User: The target is an ester cyclase from a Rubrobacteraceae bacterium: MSVEENKAIVRREQGELWNHTGSLDAAAELFAPDRVEDAKLEAANVRRGFPDLESTIEDLIAERDKVVAHWRAQATHQGEYMGIPPTGNRVNFRGISIYRIEGGQIAESWGVSDLLGLMQQLGAIREPGQAQGA

The starting design is a 75-residue minibinder: MDKEDRIRAAFKTLSPNELLILFLVMAQNSGNEELIEEFEENFKELVDADPDSEEYKETYEKIEKLYMEFLEEKQ

Folding the sequences together gives this model.
């Protein structure tokens, strides 16, 4: 498959799996069979915590069978996430995901996000130099 | 899918750096010093272990269990 076809797969994953307007059922079309359940569970976990999440691709780079997405997410913390009960806080955070495409499907994915920044925005971690207590 | 299953699913994708962030959540929100020390000790073992080893896998599972214990305390 071409790098443009591989990019299109990742655009669909970002737009359909992660954005609140999409569907978890998209995982079955986008991921290799042995990855579908994990992808659905991860997306469901995020959707539970952040049911209004909007993801924007900032950069999308592809070469051979790899695609790299630099993304940004905006959401409201309206459900439980990582054991943290909903705070109502607006959050904005970034990440980078790397995908390996095989046979027109995501065969592997790896990523990091600004989890520290996210947890600080949720109030679960205090920022250095913040006022102590209330 | 219950809360424990959702958290176990999330742990499958966490890097050691992300596990450190969860440690900070525990350290700032738990009054259980023994739990915090146990998490820290296991985290040190994890970063020294070969990622393909049984030691890494066992240590990772211990870290997951410790975070679950923290969440049960905050119930």
């Amino acid at each position: 498959m071409s790098v443009e076809e591989n990019k299109a797969i990742v655009r669909r994953e970002q737009g359909e799996l992660w954005n609140h307007t999409g569907s978890l059922d998209a995982a079955a079309e986008l991921f290799a069979p042995d990855r579908v359940e994990d992808a659905k569970l991860e997306a469901a976990n995020v959707r539970r915590g952040f049911p209004d999440l909007e993801s924007t691709i900032e950069d999308l780079i592809a070469e051979r069978d790899k695609v790299v997405a630099h993304w940004r997410a905006q959401a409201t913390h309206q459900g439980e996430y990582m054991g943290i009960p909903p705070t109502g806080n607006r959050v904005n955070f970034r990440g980078i995901s790397i995908y390996r495409i095989e046979g027109g499907q995501i065969a592997e994915s790896w990523g990091v996000s600004d989890l520290l920044g996210l947890m600080q925005q949720l109030g679960a971690i205090r920022e250095p130099g913040q006022a102590q207590g209330a | 899918m219950d809360k424990e299953d959702r958290i176990r699913a999330a742990f499958k994708t966490l890097s050691p750096n992300e596990l450190l962030i969860l440690f900070l959540v525990m350290a700032q929100n738990s009054g259980n010093e023994e739990l915090i020390e146990e998490f820290e000790e296991n985290f040190k073992e994890l970063v020294d272990a070969d990622p393909d080893s049984e030691e890494y896998k066992e240590t990772y599972e211990k870290i997951e269990k410790l975070y679950m214990e923290f969440l049960e305390e905050k119930q």

Where do they meet?

Advisor: Binder helix 1 lies along a largely polar stretch of the target, including Asp38, Leu41, Asn45 and Arg48, and reaches loop residues Glu80 and Met82. Helix 2 covers a hydrophobic patch formed by target Leu115, Leu116, Met119, Ala124 and Ile125, while helix 4 meets target Met82 and Gly83. All structures and binding effects here come from computation, not measurement. Each variant is built on and compared with the template, the best design so far.

User: What does R6G do?

Advisor: Binder Arg6, in helix 1, contacts target Asn45 and forms a salt bridge with Glu80, but also sits against Arg48. The variant ranks higher and becomes the template. Gly6 only grazes target Leu41 and Asn45, while binder Met1 and Lys3 gain contacts. Relieving repulsion between the arginines may outweigh the lost salt bridge.

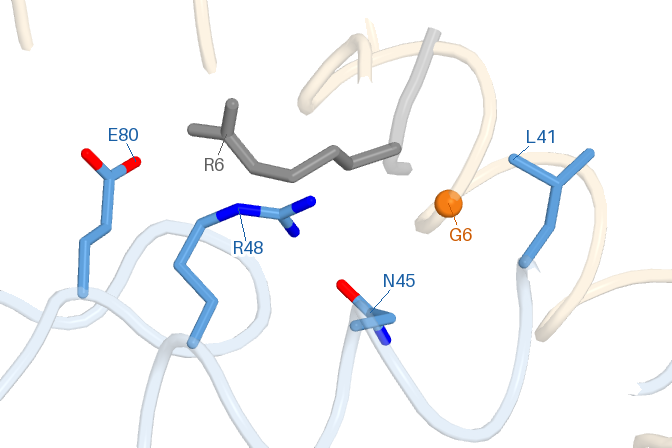
R6G near target Leu41, Asn45, Arg48 and Glu80, with the old side chain gray, the new orange and target residues blue. Only one of the repeated predictions is pictured each time, with dashes for its possible hydrogen bonds; the description keeps to bonds found in a majority of the models.

User: And F11D?

Advisor: In the template, Phe11 of helix 1 rests against target Met82. The substitution is predicted to be very damaging, and the binder no longer finds a reliable placement. A charged group is probably a poor replacement for an aromatic ring beside methionine.

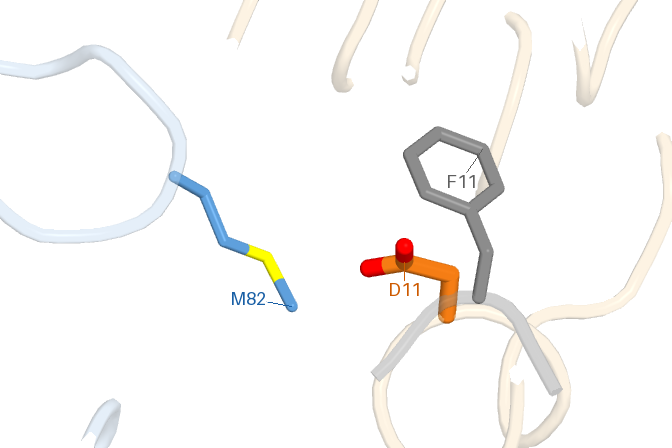
F11D beside target Met82.

User: How does I7L fare?

Advisor: Binder Ile7, in helix 1, also touches target Met82. Leucine comes out behind in the prediction. It keeps that contact, while binder Leu22 gains one with Met82 and Ala10 loses its own. The different branching may disturb the fit around the methionine.

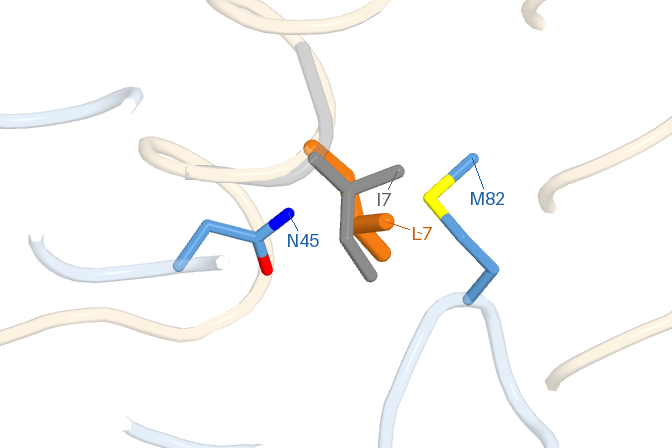
I7L with target Asn45 and Met82.

User: What about M1V?

Advisor: The binder's N-terminal Met1 lies across target Lys40, Leu41 and Ala44. The variant ranks about level, so the template stays. Valine gives up Lys40 but gains a backbone hydrogen bond to target Arg48, perhaps an even trade.

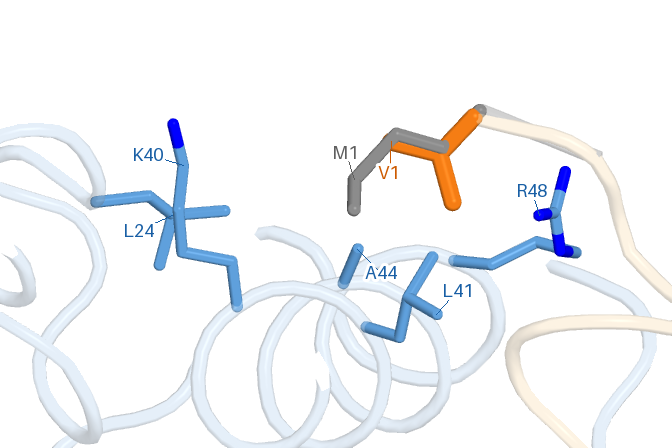
M1V among target Leu24, Lys40, Leu41, Ala44 and Arg48.

User: What happens with L22F?

Advisor: Binder Leu22, in helix 2, meets target Leu115. With phenylalanine the design is less likely to bind, by the model. The ring also reaches target Met82 and Met119, but binder Thr13 loses a hydrogen bond to target Glu42. The added bulk may nudge helix 1 out of position.

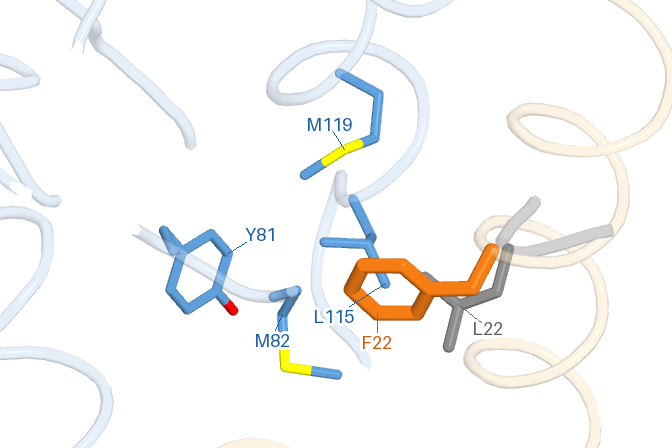
L22F with target Tyr81, Met82, Leu115 and Met119.

User: And K3T/A9I together?

Advisor: In helix 1, Lys3 touches target Arg48 and pairs with Glu80, and Ala9 touches target Leu41. This variant comes out ahead in the prediction, and both substitutions are kept. Thr3 hydrogen-bonds to Glu80, while Ile9 spreads over target Asp38, Leu41, Glu42 and Asn45. Fuller packing and less positive charge near Arg48 could both help, though their effects cannot be separated.

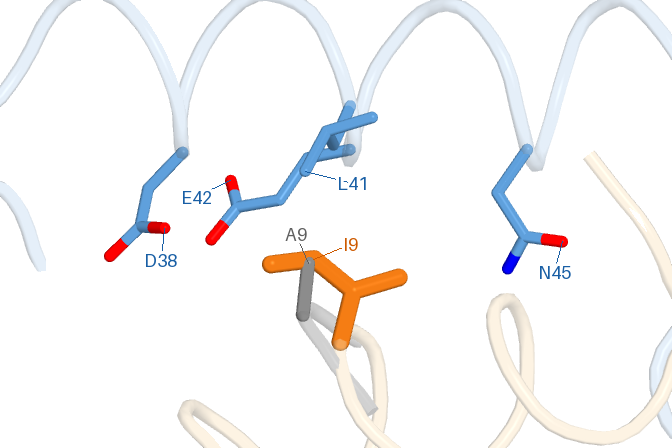
A9I against target Asp38, Leu41, Glu42 and Asn45.

User: What does M1Y/Q28M/N29L do?

Advisor: Binder Met1 now contacts target Leu41, Asn45 and Arg48. In helix 2, Gln28 lies against target Ile125 and Arg126 and hydrogen-bonds to the latter's backbone, while Asn29 bonds to the backbone of target Ala124. The variant ranks far lower, with no dependable binding mode. Losing both amides plausibly removes anchors at the edge of the hydrophobic patch, although the tyrosine may contribute.

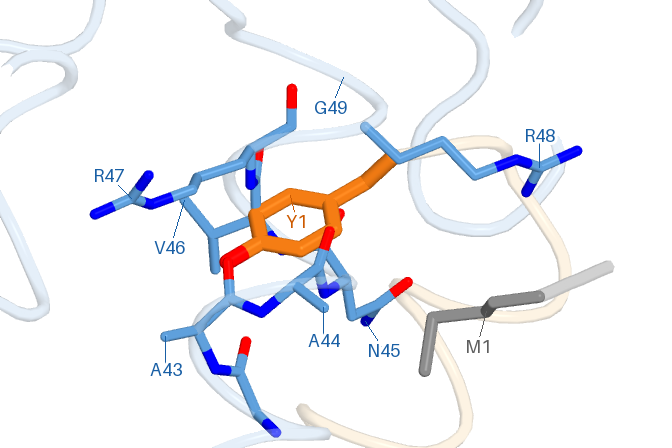
M1Y laid onto the earlier design's pose, with target residues Glu42 through Gly49.

User: How about K12Y/L24Q/Q28L?

Advisor: Lys12 in helix 1 forms a salt bridge with target Asp38, Leu24 in helix 2 touches target Ile125, and binder Gln28 holds the backbone of target Arg126. The combination is predicted to be severely damaging, leaving the complex uncertain. Each substitution removes chemistry suited to its partner, so any of them could be responsible.

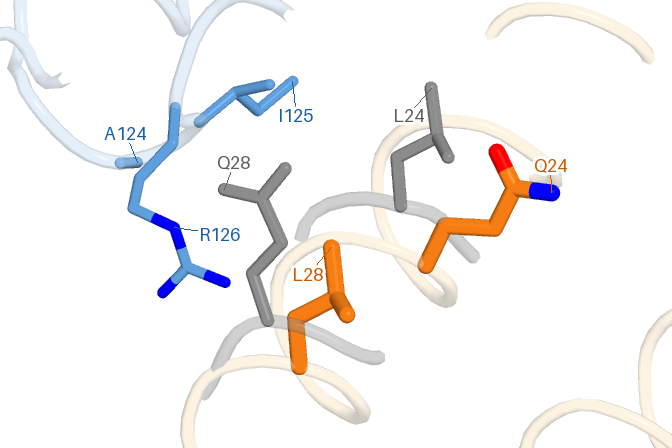
Q28L and L24Q near target Ala124, Ile125 and Arg126.

User: And D2W/I7T/K12R?

Advisor: Binder Asp2, just before helix 1, brushes target Arg48, while Ile7 and Lys12 engage target Met82 and Asp38, respectively. The variant comes out far behind in the prediction. The binder shifts, Arg12 pairs with target Glu42 instead, and neither Trp2 nor Thr7 keeps a consistent contact. Binder Thr3 also lets go of target Glu80. Together the changes seem to pull helix 1 out of register.

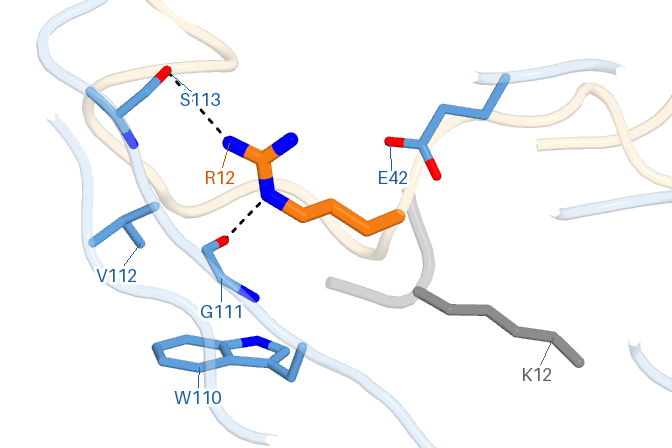
K12R with the old binder laid onto the new pose, showing target Glu42 and Trp110 through Ser113.

User: What does I21V do?

Advisor: Ile21, in helix 2, sits on target Leu115, Leu116 and Met119. Valine is predicted to be advantageous and joins the template. It touches the same residues, so the contacts do not explain the gain. A smaller side chain may simply settle more comfortably there.

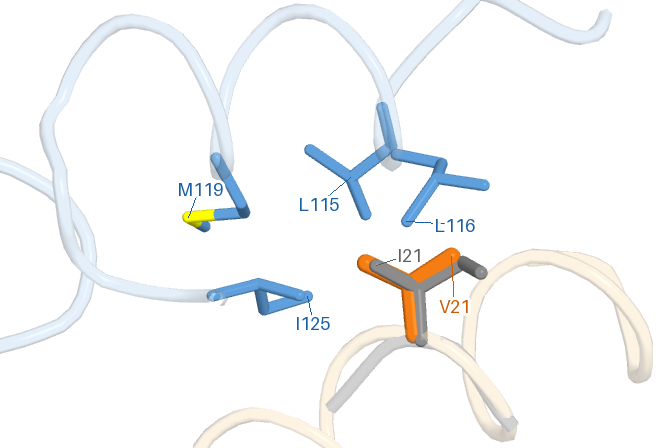
I21V with target Leu115, Leu116, Met119 and Ile125.

User: And E18D?

Advisor: Glu18, also in helix 2, touches target Leu115 and hydrogen-bonds to the backbone of target Ser113. The variant ranks higher and is carried forward. Asp18 keeps Leu115 but lacks the hydrogen bond, so the reason is not evident. Possibly the same charge fits better on a shorter side chain.

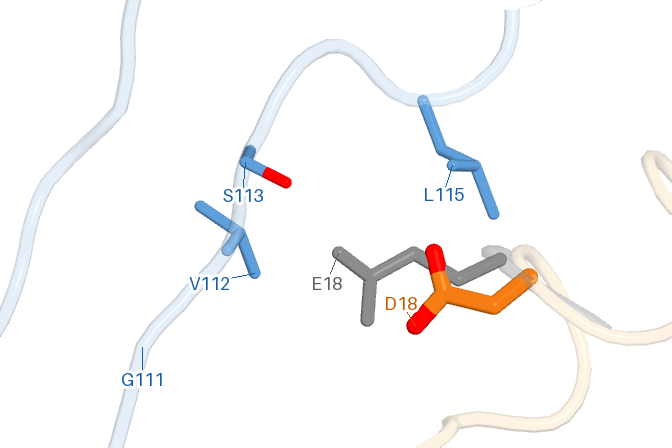
E18D near target Gly111, Val112, Ser113 and Leu115.

User: What about A10L/L22R/L71I?

Advisor: Binder Ala10 and Leu22 flank target Met82, and Leu71 in helix 4 rests on target Gly83. By the model, this variant is much less likely to bind, and it has no well-defined docking position. Crowding Met82 or placing a charge beside it could explain that, but no substitution is tested alone.

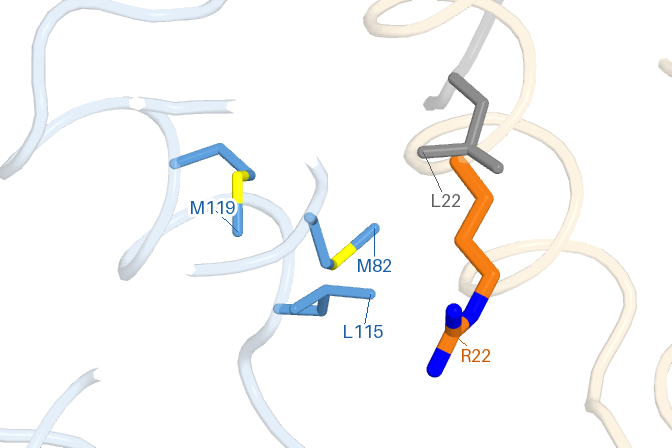
L22R with target Met82, Leu115 and Met119.

User: How does D2E fare?

Advisor: Binder Asp2 has only a glancing contact with target Arg48. Glutamate ranks lower. It reaches Arg48 no better, while binder Met1 loses target Leu41 and Asn45, and Ile9 loses target Asp38. The longer side chain may unsettle the start of helix 1.

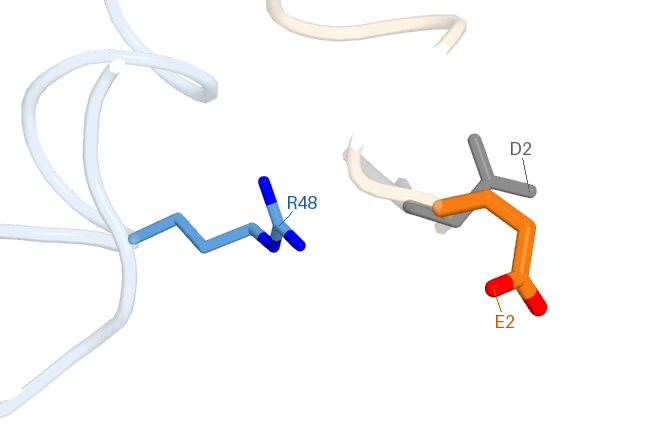
D2E beside target Arg48.

User: And A27Q?

Advisor: Ala27, in helix 2, has no lasting contact with the target. The substitution is predicted to be tolerated, with no real gain, and is not kept. Glutamine also stays off the interface, which probably explains the indifference.

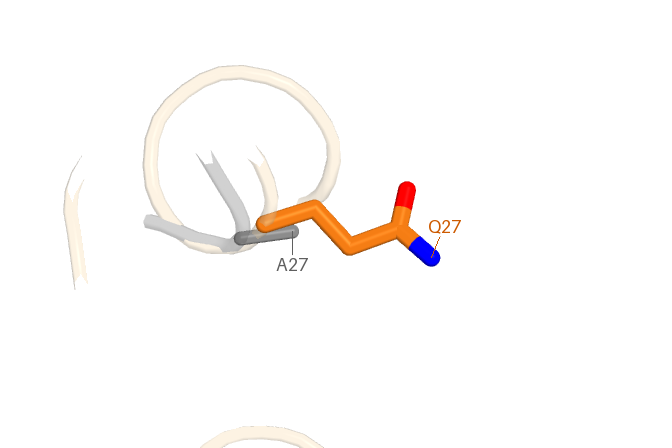
A27Q, with no target residue close enough to draw.

User: What happens with I9H?

Advisor: Binder Ile9 covers target Asp38, Leu41, Glu42 and Asn45. Histidine comes out far behind in the prediction. It hydrogen-bonds to the backbone of Asp38 and Glu42 but loses Asn45, and binder Thr3 and Leu22 lose their hydrogen bond to target Glu80 and contact with Met82, respectively. Despite its polar surroundings, this spot seems to prefer an aliphatic side chain.

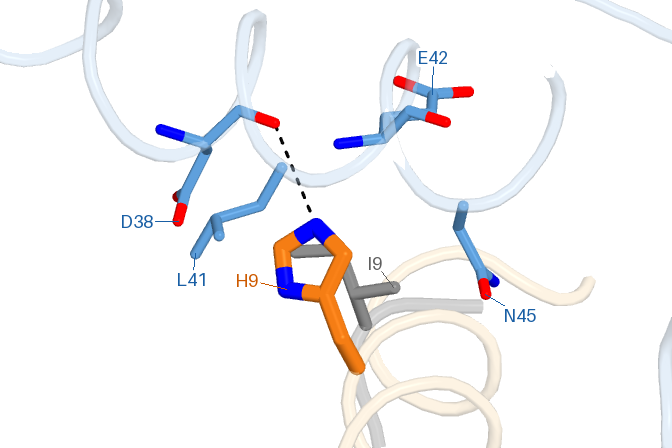
I9H against target Asp38, Leu41, Glu42 and Asn45.

User: How about T13N/D18R/V25I?

Advisor: Thr13 in helix 1 skims target Glu42. In helix 2, Asp18 touches target Leu115, and Val25 nestles among target Met119, Ala124 and Ile125. The variant ranks much lower. Asn13 has no regular partner, Arg18 still meets Leu115, Ile25 loses Ala124, and binder Ile9 loses target Asp38 and Asn45. The charge reversal or extra bulk at position 25 may tilt the binder.

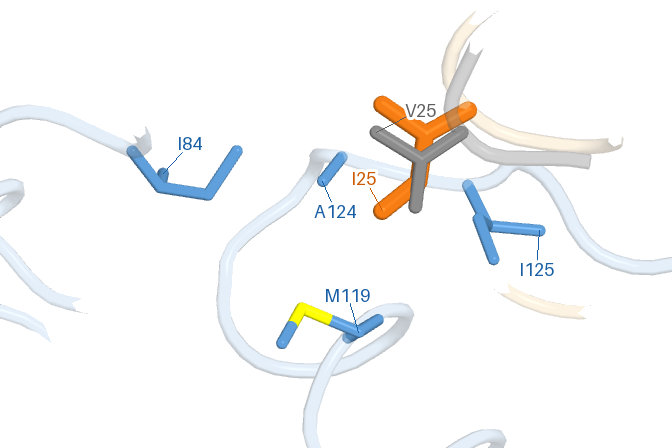
V25I with target Ile84, Met119, Ala124 and Ile125.

User: And V47I/A49S/L71V?

Advisor: Binder Val47, in helix 3, and Ala49, in the following loop, are off the interface, while Leu71 touches target Gly83. This variant is more likely to bind, by the model, and becomes the template. Ile47 and Ser49 remain out of contact, Val71 keeps Gly83, and binder Tyr67 now leans on target Met82. The smaller valine may let helix 4 approach, though the other substitutions could help through the fold.

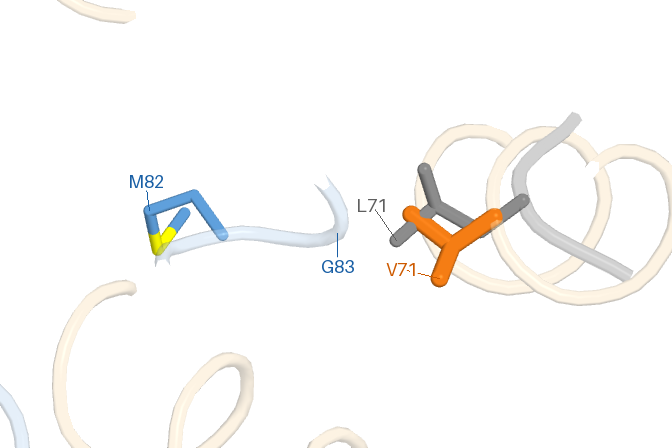
L71V near target Met82 and Gly83.

User: What does D2T do?

Advisor: Binder Asp2 still only brushes target Arg48. Threonine ranks about the same, leaving the template unchanged. Its contact is equally faint, which suggests that negative charge is not needed here.

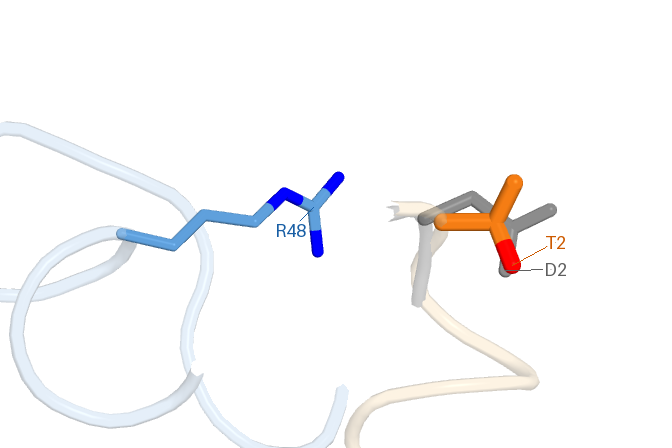
D2T beside target Arg48.

User: And Y67L?

Advisor: Tyr67, in helix 4, lies against target Met82 and hydrogen-bonds to its backbone. Leucine is predicted to be highly damaging, and no convincing complex emerges. It lacks both the ring's reach and the hydroxyl, which probably hold this helix to the target loop.

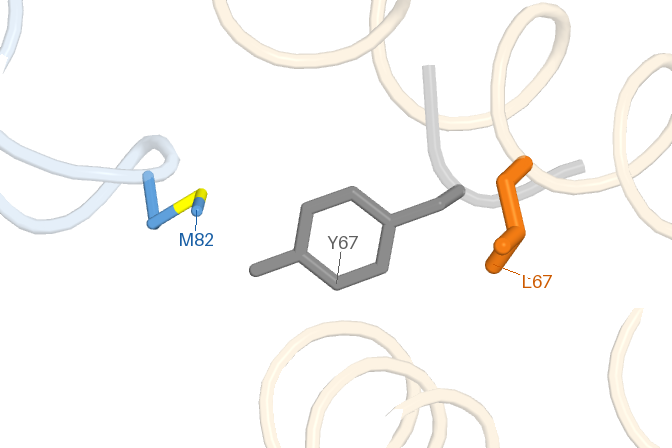
Y67L beside target Met82.

User: Which design is best overall?

Advisor: The template carrying K3T/R6G/A9I/E18D/I21V/V47I/A49S/L71V ranks far higher than the start and has a confidently predicted interface. Its sequence is: MDTEDGIRIAFKTLSPNDLLVLFLVMAQNSGNEELIEEFEENFKELIDSDPDSEEYKETYEKIEKLYMEFVEEKQ

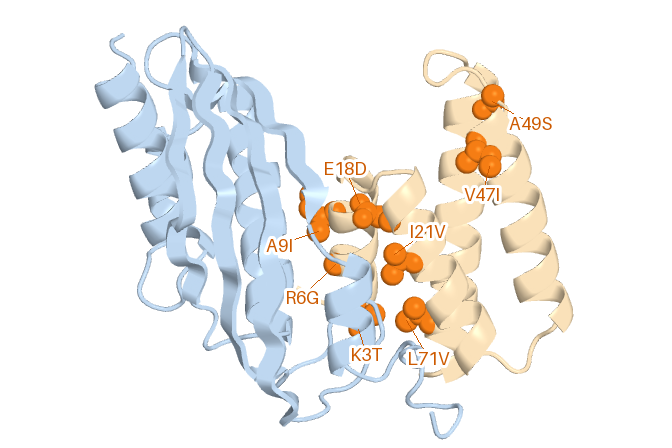
The final complex, with the target pale blue, the binder pale orange and side chains that differ from the start as orange spheres.

User: What does this target want from a binder?

Advisor: Along helix 1, the predictions favor glycine over arginine at position 6, near target Arg48, and isoleucine at 9 against the target helix bearing Leu41. Binder Thr3 hydrogen-bonds to target Arg48 and Glu80, and Lys12 pairs with target Asp38.

Around target Met82, they favor closely fitted hydrophobic residues, namely binder Ile7, Ala10, Phe11 and Leu22, together with Tyr67 and its hydrogen bond to the target backbone. Binder Val71 covers neighboring target Gly83.

On the patch from target Leu115 to Ile125, they favor compact binder residues: Asp18, Val21 and Val25, with Leu24 alongside. Binder Gln28 and Asn29 supply amides for the target backbone. The support for positions 3, 10, 12, 24, 25, 28, 29 and 71 is less direct, since they change only in combinations.

The predictions argue against charge at 11, a bulky ring at 22, histidine at 9 and losing the tyrosine at 67. Even conservative substitutions such as I7L and D2E rank lower, and added contacts appear to be worth little when they displace others.